The target is a SnoaL-like domain-containing protein from Exidia glandulosa HHB12029: MATAIQAALQVFIDAYARGDITPLCTLFAPEFEIELLPKSMNVVPRNKEEYLSWIRGVLSTFRDGQLEVVELIEAPDSRKGTVHTRSYDTALANGTPHMEYIWIITFDETLNKIVHVKEFFDSGLHVRLREQGLVVQD

The starting design is a 91-residue minibinder: MRLEAKVNFDEEERILRAAFALVEDDKIIFLVKLGVFGEGKSDDDVDEIIDFINSYKDKEMDEDDYFAFLRKYKKFLKEKFNLDMEVVSPH

The predicted pose of the binder on its target:
Amino acid sequence: MATAIQAALQVFIDAYARGDITPLCTLFAPEFEIELLPKSMNVVPRNKEEYLSWIRGVLSTFRDGQLEVVELIEAPDSRKGTVHTRSYDTALANGTPHMEYIWIITFDETLNKIVHVKEFFDSGLHVRLREQGLVVQD
Amino acid sequence: MRLEAKVNFDEEERILRAAFALVEDDKIIFLVKLGVFGEGKSDDDVDEIIDFINSYKDKEMDEDDYFAFLRKYKKFLKEKFNLDMEVVSPH
């Protein structure tokens, strides 16, 4: 039987794979915030509305995108889960995973809604894009 | 190393989407995902952008060539179609 944290994570994984944000509207608490790390990238945190708008674009843009869970570490007494994920696209590099993330997820007291996410991502490409003048440094 | 490119145009939404990966032995060295555009562009304009992208698919490239390609694509979009290249950042 899946734990509450596992069930919540599966909602996100399935929404990502299907390109459908509707389940995420329920999964995220009204006060939801996501923060991107490392802090040196200076990415502004997003609230629920901002994140849903952003991920809607991502999911509709790259419909072959998939997300796999490599490892989940649950701390339900602290209302937290830490997850190592990898993304891949079935149409690129024979489906080889291309990005890795660590998510530190904080839940509400029911463990059914996500309140906060810290997403540690591989910033190497983005730094290179900034150096090459392909994106604006913020 | 070679360029792998994915381009898709959604006829109903009229949205063009592209991804460019520098790949070595099925390992992605770099991947950029590019933004949504196509509103107000003719089918011929969209086809020309797709043709540009397709002319580079599977081309042998090193890292410098990859970033030079991205700069050339940015310039192509701006100069010919008055489109700004938008990187879908980062996840």

The binder's strands lie against target V58, T61, F62 and H98 and the loop from A91 to T96. Its second helix meets the target stretch from R128 to L134, and its last residue, H91, reaches the aromatic target residues W54, Y101 and F121. All structures and binding outcomes here are computed predictions, not measurements. Each variant is built on and compared with the reference, the best design so far.

## Variant 1: positions 18, 36 and 90

A18L, V36R and P90E together are predicted to be harmless, and the reference stays. Binder P90 rests on target F121, whereas E90 lies against F62 and hydrogen-bonds to S87, H98 and Y101. Despite these bonds, the combination shows no net benefit.

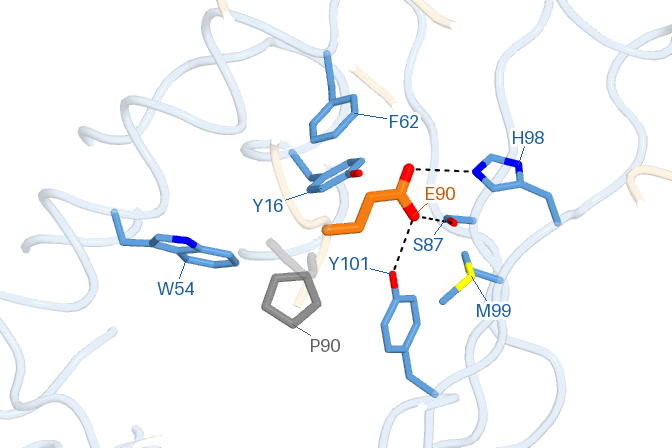
P90E, with the old side chain gray, the new one orange and target residues, including F62, S87, H98 and Y101, blue. Each close-up shows one of several predicted models, with close polar atoms joined by dashes; the text goes by what most predictions agree on, which may be fewer bonds.

## Variant 2: positions 35, 90 and 91

G35N, P90N and H91I leave predicted binding about the same and are not kept. Binder N90 meets target Y101, while I91 trades target W54, Y101 and F121 for F12, I55 and W103. One hydrophobic patch may compensate for the other.

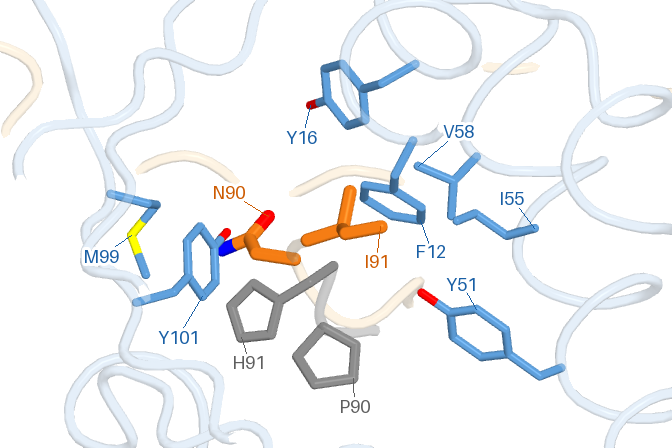
H91I and P90N near target F12, I55 and Y101.

## Variant 3: position 33

K33L is predicted to be helpful and gives the new reference. The lysine lies against target F62; leucine instead meets V58 and T61, and binder L31 picks up target F62 and M99. An uncharged, branched side chain probably suits this largely nonpolar surface better.

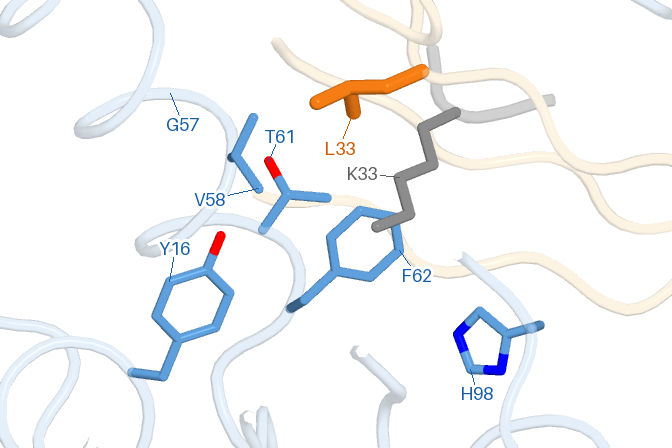
K33L beside target V58, T61 and F62.

## Variant 4: positions 8, 26 and 63

N8V, D26G and E63D are neutral in prediction and are set aside. Binder position 8 moves from target S60 to T61, G26 loses target N94 but keeps its backbone bond to T96, and the shorter D63 loses the salt bridge to target R128. The lost contacts may be dispensable or offset elsewhere.

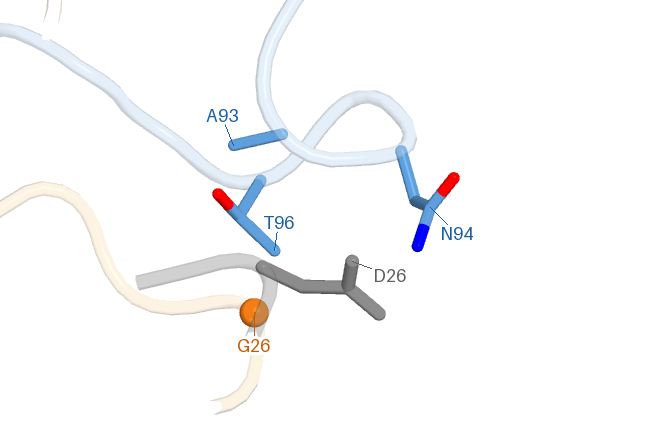
D26G beside target A93, N94 and T96.

## Variant 5: positions 6, 13 and 28

K6Y, E13F and I28S bring a predicted loss. The aromatic replacements remove salt bridges to target D64, D89 and R56, and the small serine gives up packing on target A93 and H98. The binder shifts, losing further contacts with target A93 and N94. No single substitution can be blamed.

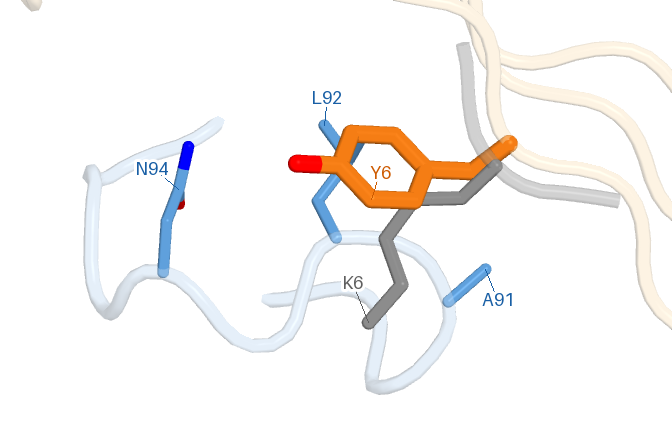
K6Y near target A91, L92 and N94, with the old binder laid onto the new pose.

## Variant 6: positions 6, 13 and 31

K6Y, E13W and L31W are predicted to be very harmful. The binder cannot be placed reliably, so its new contacts are unknown. In the reference, binder K6 and E13 form salt bridges and L31 fits against target F62, H98 and M99, where tryptophan may be too large.

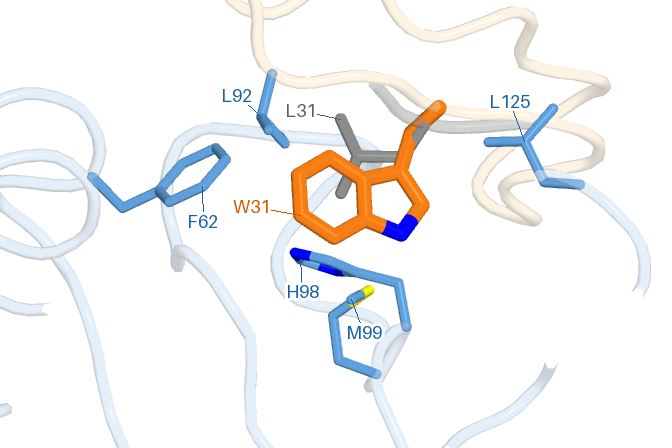
L31W near target F62, H98 and M99, with the variant laid onto the earlier design's pose.

## Variant 7: position 33

L33F is predicted to be harmful. Like the original lysine, phenylalanine meets target F62 in place of V58 and T61, and binder H91 loses target L36. Leucine's advantage therefore seems to involve shape as well as hydrophobicity.

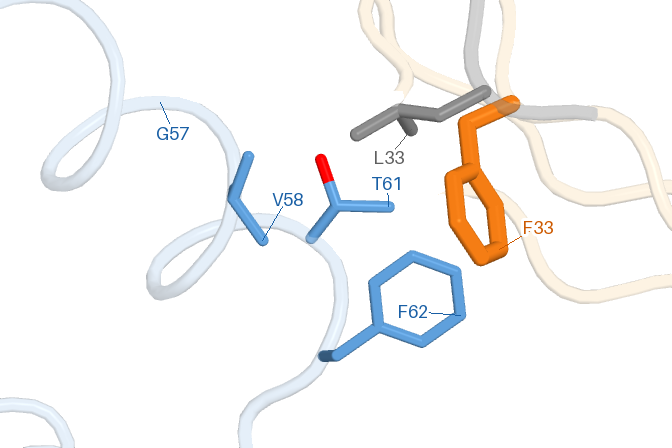
L33F beside target V58, T61 and F62.

## Variant 8: positions 4, 28 and 35

E4R, I28V and G35E yield a predicted gain and are carried forward. Binder position 4 moves its hydrogen bond from the backbone of target A93 to that of L92. The smaller V28 keeps target H98 but leaves A93, and E35 has no lasting contact. Which substitution helps is unresolved.

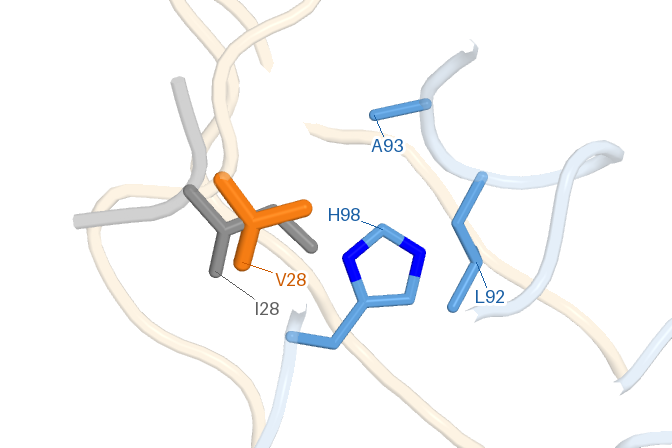
I28V near target L92, A93 and H98.

## Variant 9: position 37

F37K is predicted to be helpful and joins the reference. Neither side chain stays in touch with the target, so the contacts do not explain the gain.

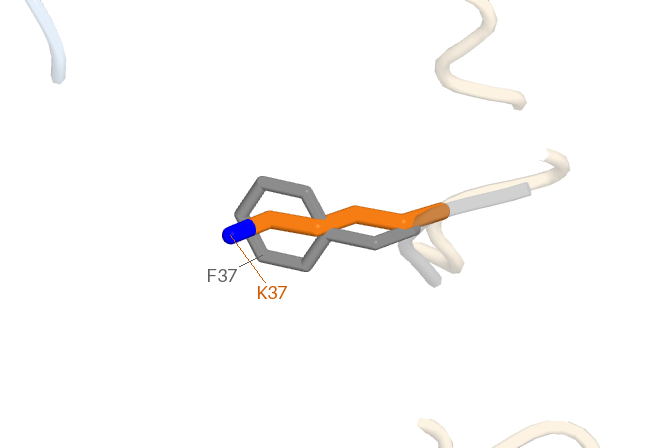
F37K, with no target residue close enough to be drawn.

## Variant 10: position 90

P90N alone causes a large predicted loss. Binder P90 by now sits against target L125, H126 and L129. Asparagine meets target F121 instead, and binder H91 loses target V43 and R46. Proline's rigid ring may hold this arrangement of the tail; the replacements tolerated in variants 1 and 2 come with other substitutions and a differently seated tail.

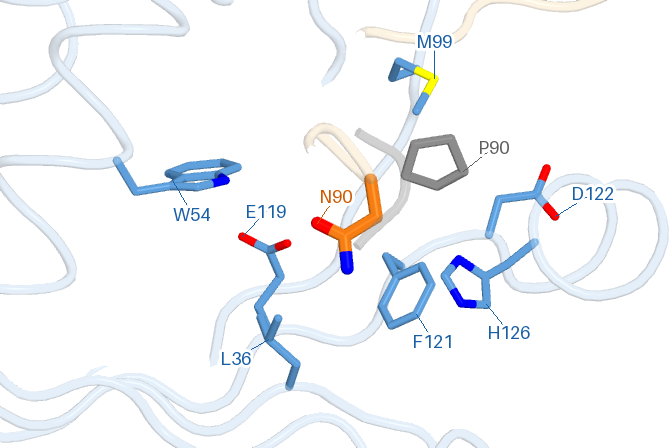
P90N near target F121, D122 and H126.

## Variant 11: positions 5, 17 and 70

A5R, R17Y and L70Y are predicted to be very harmful. These positions keep their respective target neighbours, L92, G57 and L134, so their own contacts explain little. Elsewhere, binder N8, K74 and H91 lose contacts with target R63, L134 and V43, perhaps because the new side chains disturb the fit.

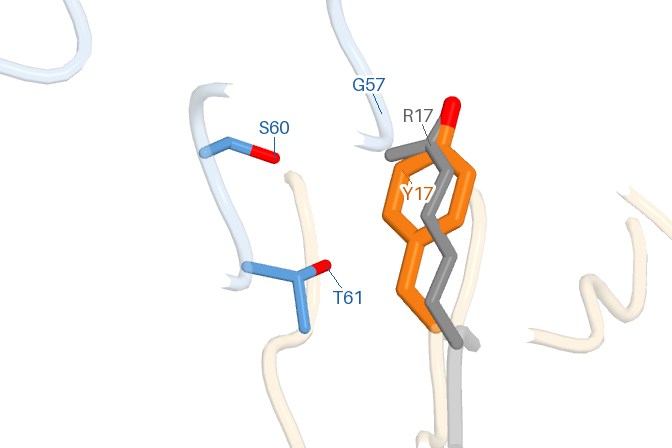
R17Y beside target G57, S60 and T61.

## Variant 12: positions 6, 11 and 88

With K6L, E11K and V88L comes a predicted gain, and a new reference. Binder L6 gives up the salt bridge to target D89 but lies against R63, A91 and L92. Binder L88 keeps its hold on target W54 and extends to G57 and V58, while K11 has no stable partner. Better nonpolar packing is plausible, though neither leucine is tested alone.

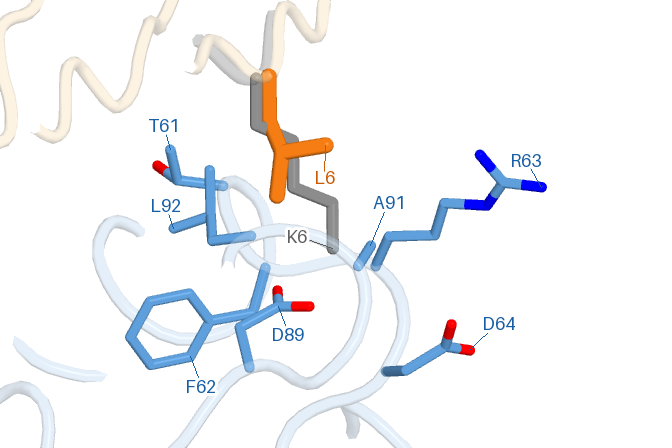
K6L among target R63, D89, A91 and L92.

## Variant 13: position 91

H91Y produces a large predicted loss. The histidine nestles among target L36, V43, W54 and F121 and hydrogen-bonds to R46 and E119. Tyrosine retains only F121, and binder P90 loses target H126 and L129. The larger ring probably does not fit this pocket.

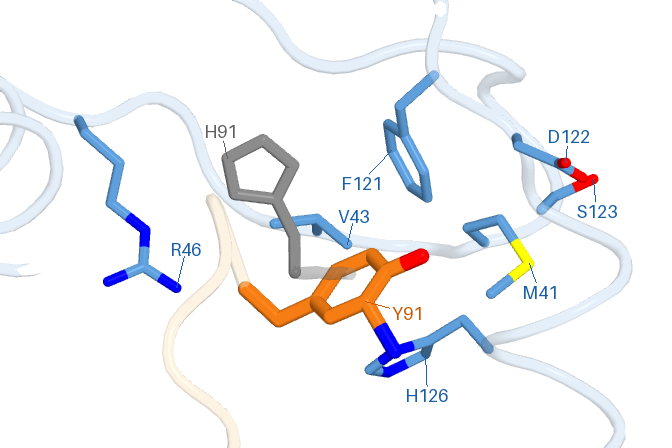
H91Y near target V43, R46 and F121.

## Variant 14: position 91

H91L is predicted to be harmful. Leucine only grazes target L36, W54, Y101 and E119, and its side chain cannot form histidine's hydrogen bonds. The pocket appears to favor a compact polar ring; the isoleucine tolerated in variant 2 reaches a different patch.

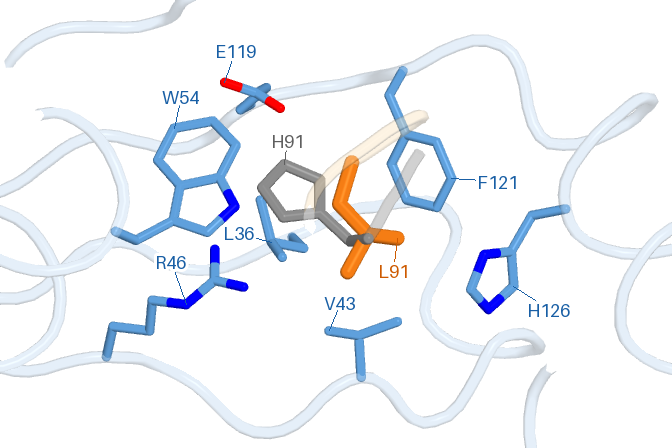
H91L among target L36, R46, W54 and E119.

## Variant 15: positions 4, 26 and 74

R4L, D26Y and K74F together are predicted to be very harmful. Packing on target L92, N94 and L134 survives, but hydrogen bonds to the backbone of target L92, G95 and G133 disappear. A backbone bond from binder Y26 to target T96 replaces the one from V28. These loops may need polar partners as well as packing.

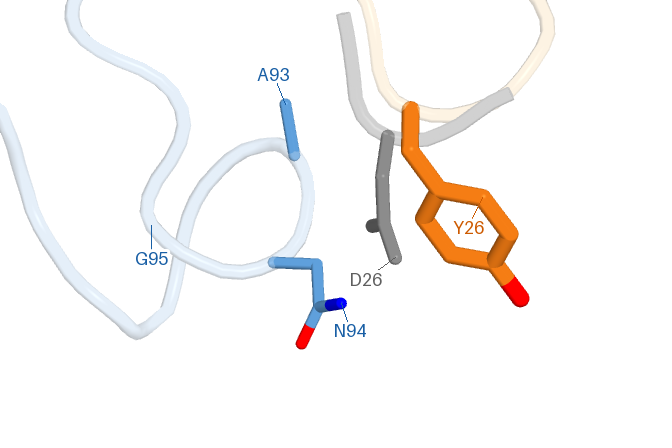
D26Y beside target A93, N94 and G95.

## Variant 16: positions 5, 17 and 30

A5E, R17L and F30L give a predicted loss. Binder L17 keeps target G57 but loses T61 and the hydrogen bond to S60. Binder L30 only brushes target L125, where phenylalanine packs, and E5 has no steady partner. Shorter reach at 17 or 30 may be responsible.

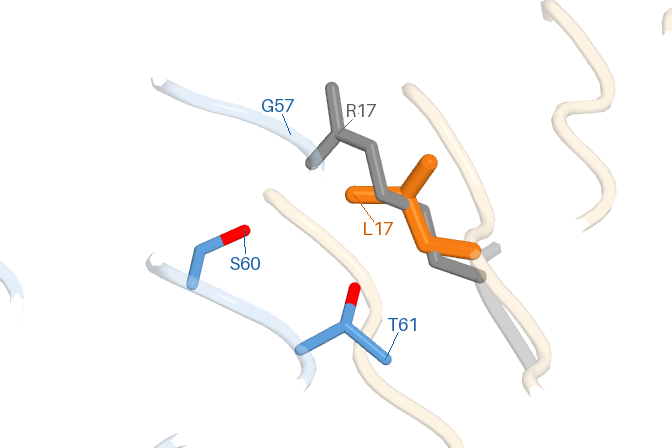
R17L beside target G57, S60 and T61.

## Variant 17: position 70

L70W is predicted to be very harmful. Leucine touches target L134; tryptophan adds L129 and V135, yet binder R17 loses target T61, and binder K27 and V28 lose target T96. Bulk here may unsettle the wider interface, which would also fit L70Y in variant 11.

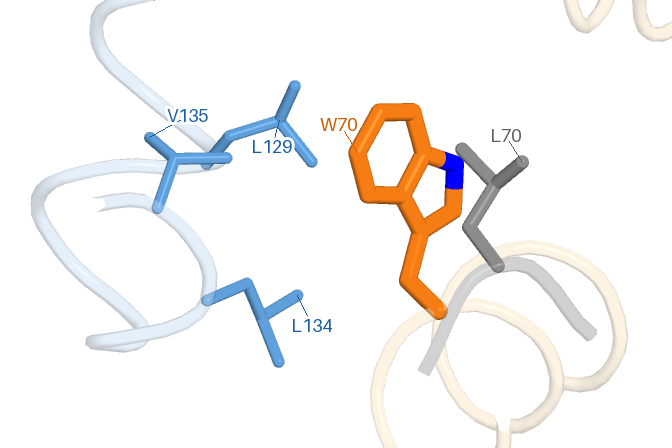
L70W beside target L129, L134 and V135.

## The resulting design

Variant 12 is the best overall, a large predicted gain over the start. It carries E4R, K6L, E11K, I28V, K33L, G35E, F37K and V88L.

Its sequence is: MRLRALVNFDKEERILRAAFALVEDDKVIFLVLLEVKGEGKSDDDVDEIIDFINSYKDKEMDEDDYFAFLRKYKKFLKEKFNLDMEVLSPH

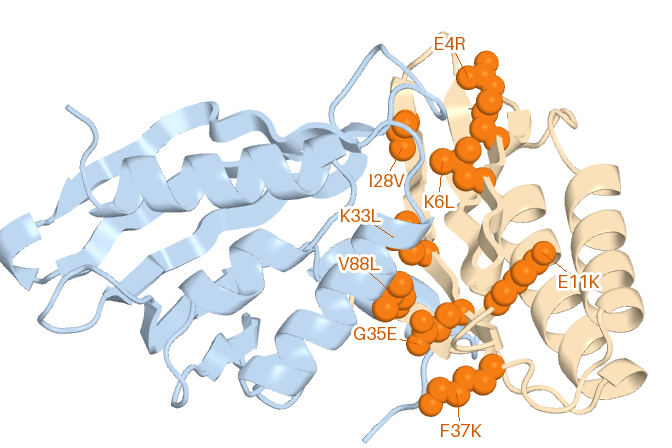
The final complex, with the target pale blue, the binder pale orange and side chains that differ from the start as orange spheres.

## What the target wants

The predictions favor medium-sized aliphatic side chains on the binder's strands: L33 against target V58, T61 and F62, L31 against target H98 and M99, L88 against target W54 and V58, and L6 against target A91 and L92. Of these, only L33 is supported by single substitutions. In the tail's final arrangement, they favor proline at 90 and histidine at 91, which combines packing with hydrogen bonds to target R46 and E119. Away from the contacts, lysine is preferred to phenylalanine at binder position 37.

Combined substitutions suggest, less firmly, keeping long hydrogen-bond donors at binder positions 4, 17 and 74, and phenylalanine at 30. Binder F67 covers target L125, R128, L129 and Q132 but is untested. The predictions disfavor aromatic replacements at binder positions 33 and 70, tyrosine or leucine at 91, and possibly large rings at 6, 13 and 31. They favor side chains that fill the local space while preserving contacts across the rest of the interface.